The starting design was a 68-residue minibinder, two helices followed by a loop, modelled against prefoldin subunit alpha from Methanopyri.

Target sequence: MAEKKNEQEIQQELQRLIAEINRLQGQMEAINAQIDLIESSISELNRVEETLKGVKELEGDEEVLVPVGAQSFVRACVTDTERVIVGIGAGVAVERTIDEALESIDDQRQELEKARAEAQQKLQELAQELQEKQRKAQELAQQLEGAQRIAQQSGGG

Starting design: SEELVEALVELFAEFNKELLELMQELIDNMGDEEAQEEIREEIRELKEAYKEIIQEFAKENPGVIFIS

A model of the two together, with the target as the first chain:
Amino acid sequence: MAEKKNEQEIQQELQRLIAEINRLQGQMEAINAQIDLIESSISELNRVEETLKGVKELEGDEEVLVPVGAQSFVRACVTDTERVIVGIGAGVAVERTIDEALESIDDQRQELEKARAEAQQKLQELAQELQEKQRKAQELAQQLEGAQRIAQQSGGG
Amino acid sequence: SEELVEALVELFAEFNKELLELMQELIDNMGDEEAQEEIREEIRELKEAYKEIIQEFAKENPGVIFIS
């Protein structure tokens, strides 16, 4: 009777830990997905920066190829190499100089890098917590195995 | 004018910053479904408020471009 209560207590705690481990793993997957989105946004800003610097260097009516999908392009000329049209959401855009746009890109990148660092810190904290709970679950699994073996030797009581 | 454009750009930057802060709150409140839903509602409200402000500002200022 007392041995069976100890086994039941160990089983309950082990089940709780397994549930916590599964929740932590899910949380870490969600944080990783968020970090991937932030890194994709940073990569997009880097590509825009490179493109704007290239536009700034264009001479007059040089032709560029504009992708239209399915590995197809149209020829175009950049008619204004000093100012660009920058979207600000809600279906609206404003005109800015390339230098102003580049400054805004730098500011946006800094905010994204800060957000990435904060998410990475949380991920590391959860990874440490996961490792500790996995260690504790392994210990309880060993204790449960021992309790079950003793119960079987005593005649399955 | 340039002052109006600068104000819109600053509003966009603040909107993006606030959005990132709410996304971090989603991370900080994982495992709390009620908090998660409240934060998602705050994100939706932020996006809608920003949309209304920008569209109203755009109607009053001929220097902006509609792209949708």

The binder's first helix lay across both strands and helices of the target, from Val94 and Ile88 to Gln34 and Leu112. Its second helix met target Ile88, Ala90 and Val92, where two strands turn through a short loop, and its tail made backbone hydrogen bonds with target Gly91 and Ala93.

All structures and outcomes here were computed predictions, not laboratory measurements. Every change was made in the binder, and each design was compared with its parent, the best design up to that point.

## Design 1: positions 5 and 12

In p.Val5Ile/p.Phe12Tyr, both sites were in the first helix, where Val5 had rested on target Val94 and Phe12 on target Ile88. According to the structural model, the pair increased binding, and this design became the parent. Ile5 and Tyr12 kept the same partners. Slightly larger side chains may have covered the hydrophobic strands better, but neither change was tested alone.

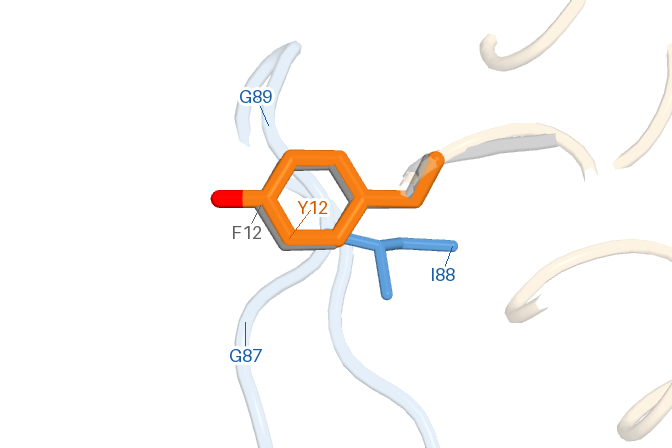
Close-up of p.Phe12Tyr near target Gly87, Ile88 and Gly89, with the old side chain gray, the new one orange and the target blue. Only one of the repeated predictions is pictured each time, with dashes for its possible hydrogen bonds; the text counts only contacts that most of the models share.

## Design 2: positions 24 and 50

Before p.Gln24Asn/p.Tyr50Phe, Gln24 lay against target Glu118, and Tyr50, in the second helix, hydrogen-bonded to the backbone of target Ile88. The pair appeared to impair predicted binding severely. No reliable placement emerged. Asparagine has less reach and phenylalanine lacks the hydroxyl, but their effects could not be separated.

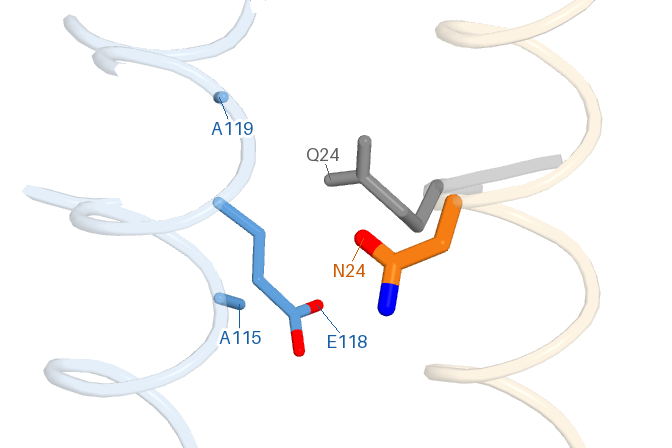
p.Gln24Asn overlaid on the parent's pose, with target Ala115, Glu118 and Ala119.

## Design 3: positions 2 and 68

p.Glu2Lys/p.Ser68Thr altered both ends of the binder, where Glu2 sat near the like-charged target Glu100 and Ser68 grazed target Gly91. Versus the parent, this was probably a much weaker binder. Lys2 formed a salt bridge with Glu100, and Thr68 held no consistent contact. The seemingly favorable charge pairing left the decline unexplained.

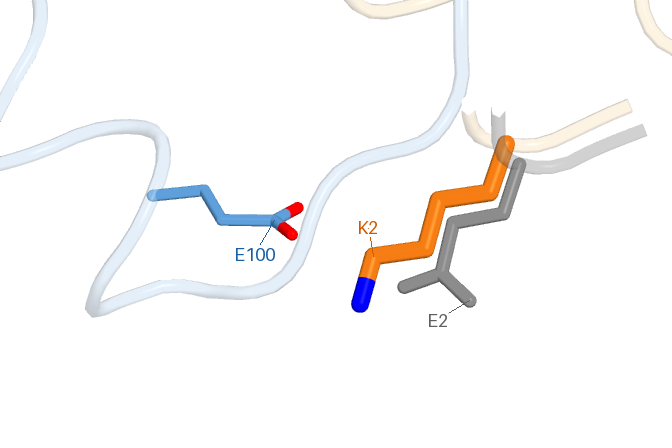
p.Glu2Lys beside target Glu100.

## Design 4: position 9

p.Val9Gln replaced a first-helix valine that lay against target Arg96. The result was a far weaker predicted hit than the parent. Its position on the target was uncertain, suggesting that a longer, polar side chain suited this spot poorly.

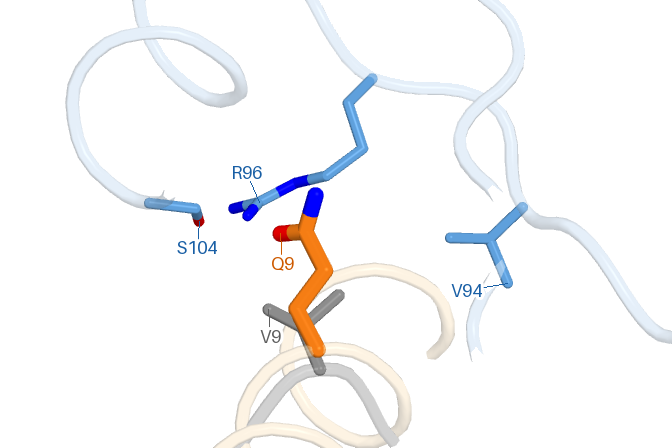
p.Val9Gln overlaid on the parent's pose, with target Val94, Arg96 and Ser104.

## Design 5: positions 23 and 54

In p.Met23Ser/p.Ile54Ala, Met23 had only brushed target Gln34, while Ile54, in the second helix, had contacted target Ile88, Ala90 and Val92. According to the model, binding was essentially unaffected, and the parent was kept.

Ser23 stayed marginal, and Ala54 retained only Val92. The binder's Tyr50 hydrogen bond and its Ile27 contact with target Gln34 disappeared, as did packing by Lys51. Binder Tyr12 gained target Gly89 and Val92, and binder Phe15 reached Ala90, which may have compensated.

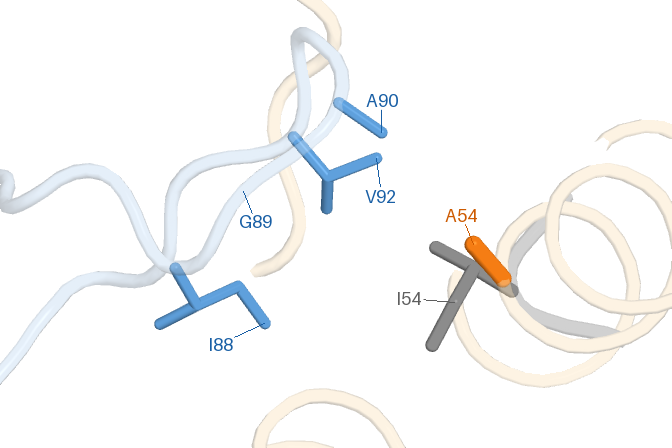
p.Ile54Ala with target Ile88, Gly89, Ala90 and Val92.

## Design 6: position 55

p.Gln55Phe replaced a second-helix glutamine at the fringe of target Ala90. It appeared to impair predicted binding. Phe55 found no lasting partner, so a polar edge residue had probably been exchanged for an exposed hydrophobic ring.

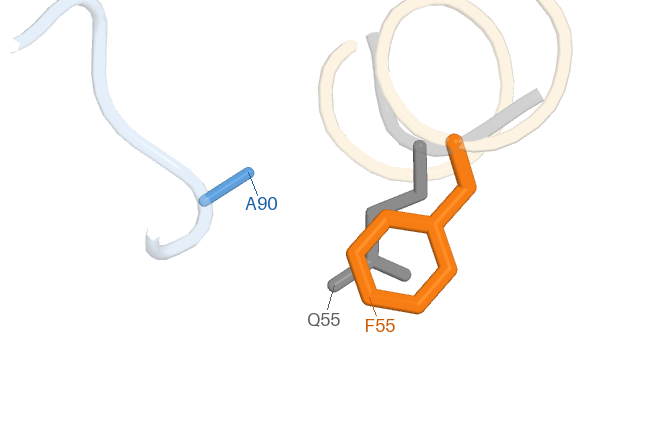
p.Gln55Phe near target Ala90.

## Design 7: positions 23 and 54

p.Met23Ser/p.Ile54Phe revisited the light contact with target Gln34 and the packing against target Ile88, Ala90 and Val92. Versus the parent, this was probably a far weaker binder. It had no dependable pose. It differed from design 5 only at position 54, implicating the phenylalanine, which likely crowded the target's turn.

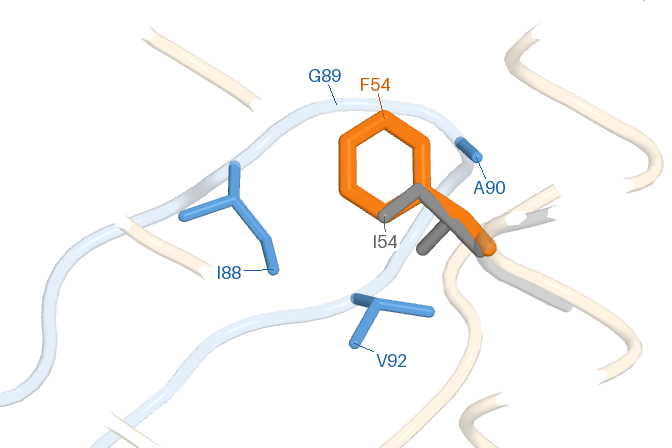
p.Ile54Phe overlaid on the parent's pose, with target Ile88, Gly89, Ala90 and Val92.

## Design 8: position 58

p.Ala58Arg replaced a second-helix alanine that sat against target Val92. This gave a much weaker predicted hit than the parent. The model could not place it convincingly, perhaps because a long, charged side chain did not fit a close hydrophobic contact.

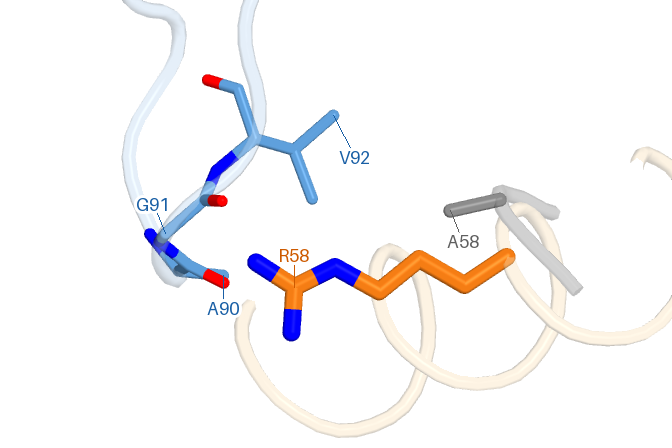
p.Ala58Arg overlaid on the parent's pose, with target Ala90, Gly91 and Val92.

## Design 9: position 24

p.Gln24Phe replaced the first-helix glutamine that leaned on target Glu118. According to the model, it increased binding, and the design became the parent.

Phe24 packed on target Gln34, Ile38 and Ala119, apparently filling a largely hydrophobic space between the target's helices. Binder Ile27 lost its contact with Gln34, and binder Glu2 was no longer close to target Glu100.

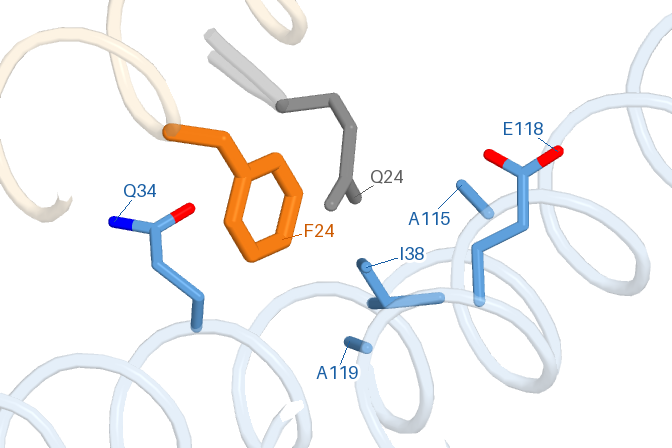
p.Gln24Phe with target Gln34, Ile38, Ala115, Glu118 and Ala119.

## Design 10: positions 66 and 67

p.Phe66Met/p.Ile67Met altered the tail. Phe66 had touched target Val92, and Ile67 had touched target Gly91, Val92 and Ala93, with a backbone hydrogen bond to Gly91. The pair appeared to have no real effect on predicted binding and was not retained.

Met66 kept Val92, Met67 lost it, and binder Leu8 left target Ile88. The backbone bond survived and may have mattered more than the side chains.

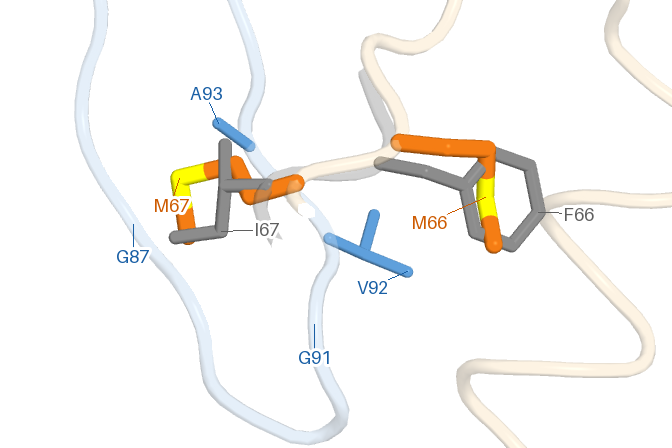
p.Phe66Met/p.Ile67Met with target Gly87, Gly91, Val92 and Ala93.

## Design 11: positions 9 and 20

Before p.Val9Met/p.Leu20Phe, Val9 contacted target Arg96, and Leu20 lightly touched target Gln34, Ile38 and Ala115. Versus the parent, this was probably the weaker binder.

Met9 added target Ile88, and Phe20 packed on target Ile38 and Leu112. However, binder Phe24 lost Ile38, and binder Glu2 and Glu6 approached target Glu100. Competition between the rings or charge repulsion may have outweighed the gains.

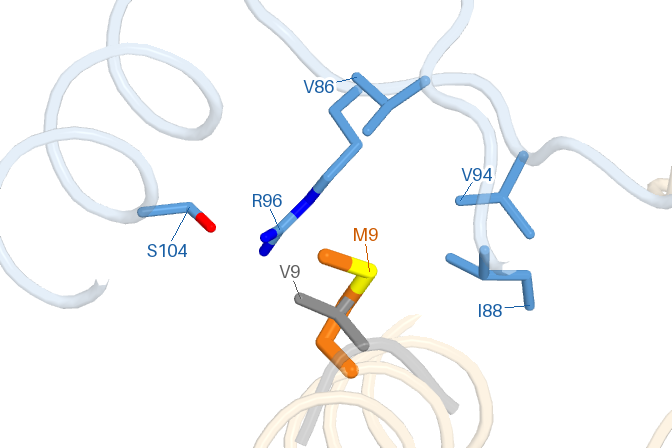
p.Val9Met with target Val86, Ile88, Val94, Arg96 and Ser104.

## Design 12: positions 12 and 27

In p.Tyr12Val/p.Ile27Met, Tyr12 had covered target Ile88. Ile27, late in the first helix, had contacted target Gln27, Ala30 and Ile31, with a backbone hydrogen bond to Gln27. The design was a far weaker predicted hit than the parent.

Val12 touched target Ile88 and Gly89, while Met27 lay on target Ile31 and Gln34 without the hydrogen bond. Binder Val9, Phe15 and Asn16 gained contacts around the target's turn, but binder Leu8 lost Ile88 and Phe24 lost Gln34 and Ile38. Loosening of Phe24 was a plausible cause, traceable to neither change alone.

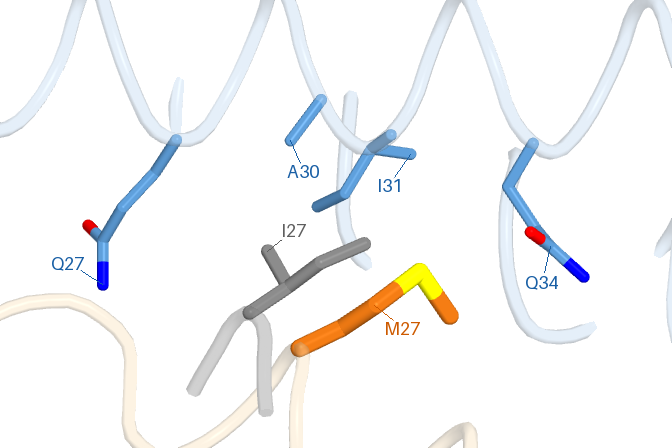
p.Ile27Met with target Gln27, Ala30, Ile31 and Gln34.

## Design 13: positions 12 and 30

Before p.Tyr12Phe/p.Met30His, Tyr12 lay on target Ile88, and Met30, in the loop between the binder's helices, lay on target Gly26 and Gln27. According to the model, the pair decreased binding.

Those contacts persisted, His30 added a backbone hydrogen bond to target Arg23, and binder Ile27 regained target Gln34. The contacts did not explain the decline, although a preference for Tyr12 would fit designs 1 and 12 too.

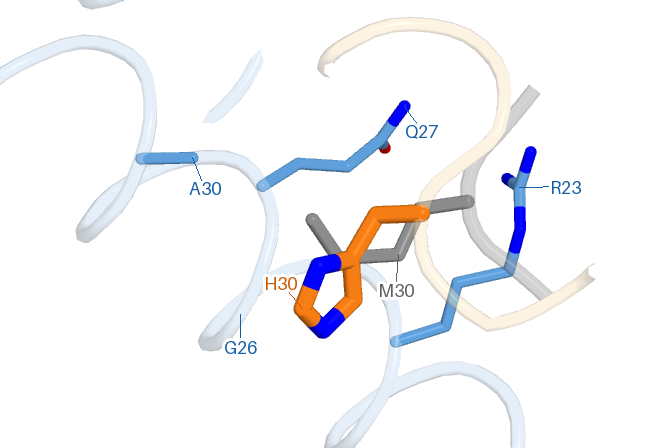
p.Met30His with target Arg23, Gly26, Gln27 and Ala30.

## Design 14: position 65

p.Ile65Leu changed a tail residue that contacted target Ile85 and paired backbone to backbone with target Ala93. It appeared to leave predicted binding about the same, and the parent stood. Leu65 preserved these interactions, suggesting that either isomer fitted.

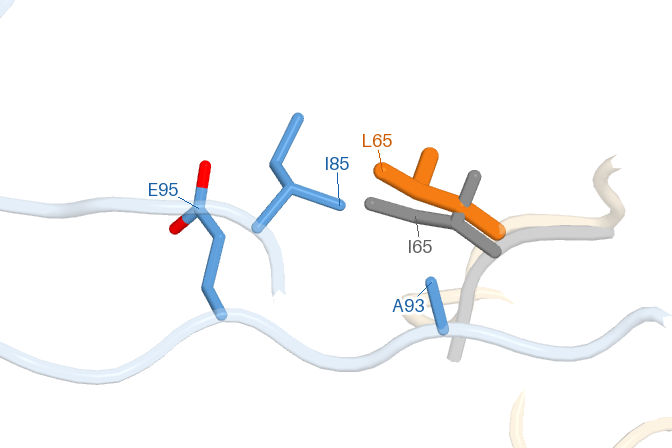
p.Ile65Leu with target Ile85, Ala93 and Glu95.

## Design 15: positions 23 and 51

In p.Met23Pro/p.Lys51Ala, Met23 had skimmed target Gln34, and Lys51, in the second helix, had rested on target Ala90. Versus the parent, this was probably the stronger binder, and it became the new parent.

Pro23 and Ala51 made only faint contact with those partners, but binder Leu20 now packed on target Leu112 and Ala115. Proline tends to bend helices and might have reseated Leu20, though neither change was isolated.

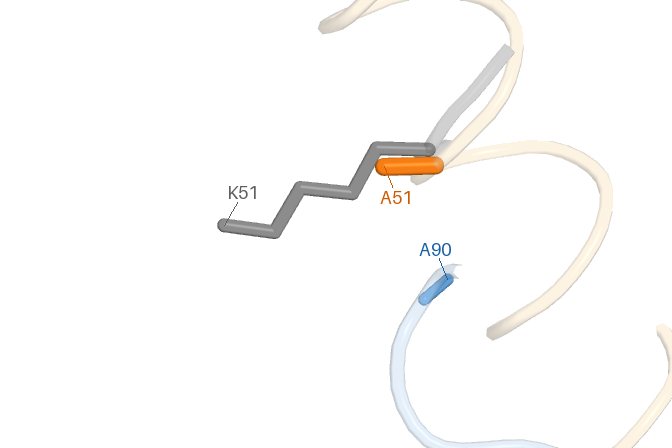
p.Lys51Ala beside target Ala90.

## Design 16: positions 65 and 66

Before p.Ile65Leu/p.Phe66Gln, Ile65 contacted target Ile85 and Ala93, and Phe66 contacted target Val92. The design was a predicted hit comparable to the parent and was not adopted. Leu65 kept its packing and backbone bond, while Gln66 merely brushed target Gly91 and Val92. The aromatic ring therefore seemed dispensable.

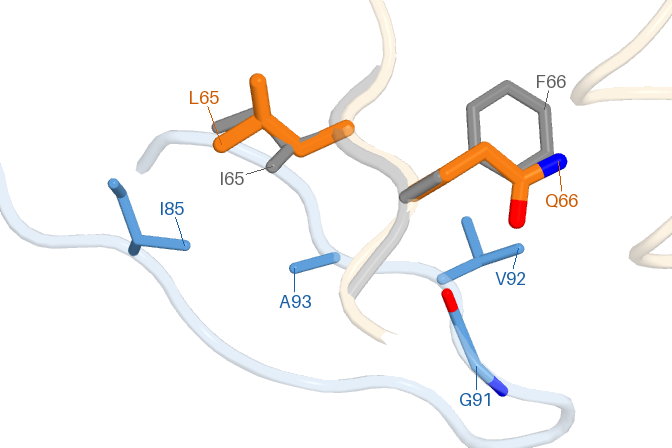
p.Ile65Leu/p.Phe66Gln with target Ile85, Gly91, Val92 and Ala93.

## Design 17: position 58

p.Ala58Trp replaced the alanine against target Val92. According to the model, it decreased binding sharply. No trustworthy pose was found. Since both arginine and tryptophan fared badly here, size was the likelier problem than charge.

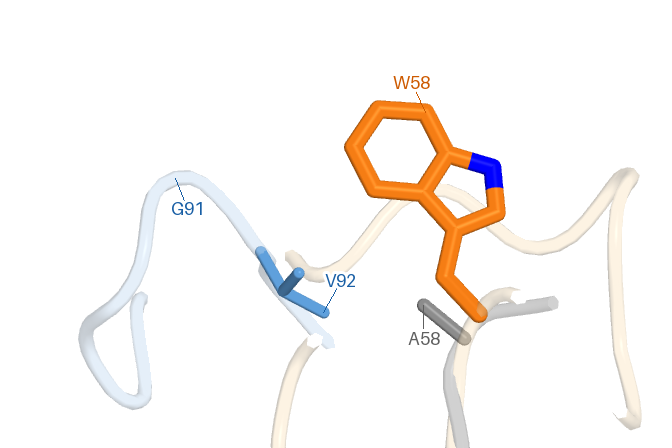
p.Ala58Trp overlaid on the parent's pose, with target Gly91 and Val92.

## Design 18: positions 54 and 65

In p.Ile54Ala/p.Ile65Leu, Ile54 had contacted target Ile88, Ala90 and Val92, and Ile65 target Ile85 and Ala93. The pair appeared to make little difference to predicted binding, so the parent remained.

Ala54 only grazed Ala90 and Val92, Leu65 kept its interactions, and binder Val64 shifted from target Val92 to Val94. As in design 5, a smaller residue at position 54 seemed tolerable.

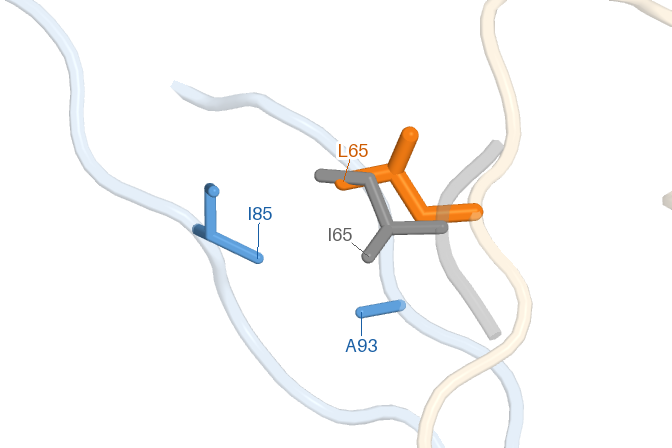
p.Ile65Leu with target Ile85 and Ala93.

## The final design and the target's preferences

Design 15 was the best overall, carrying p.Val5Ile/p.Phe12Tyr/p.Met23Pro/p.Gln24Phe/p.Lys51Ala. It was predicted to bind far better than the starting design, with a confidently modelled interface.

Final sequence: SEELIEALVELYAEFNKELLELPFELIDNMGDEEAQEEIREEIRELKEAYAEIIQEFAKENPGVIFIS

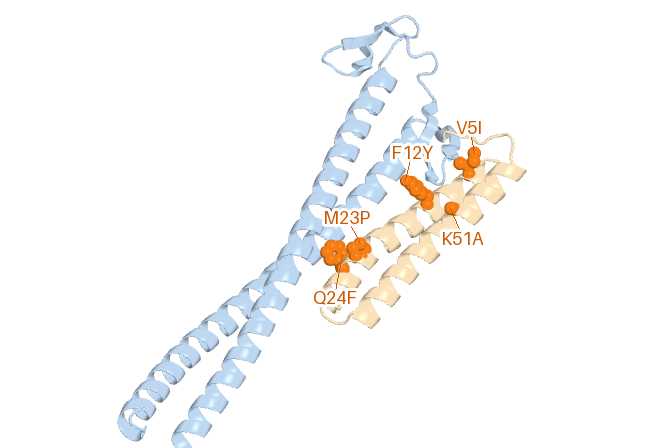
The final complex, with the target pale blue, the binder pale orange and side chains that differ from the start as orange spheres.

On the target's helices, the predictions favored an aromatic ring at binder position 24, against Gln34, Ile38 and Ala119, flanked by the aliphatic Leu20 and Ile27. On the strands, they favored binder Ile5 on Val94, Leu8 and Tyr12 on Ile88, and a compact, nonpolar Val9 beside Arg96. Binder Glu6 and Asp28 formed modelled salt bridges with target Arg96 and Lys122, and binder Tyr50 and Gln55 hydrogen-bonded to the backbone of target Ile88 and Ala90.

Tail positions 65 to 67 accepted the substitutions tried while backbone pairing with the target persisted. Near the target's turn, the predictions favored alanine at binder position 58 and isoleucine or alanine at 54. They disfavored large side chains at 58, phenylalanine at 54 or 55, and glutamine at 9, and an added salt bridge or hydrogen bond did not guarantee stronger predicted binding.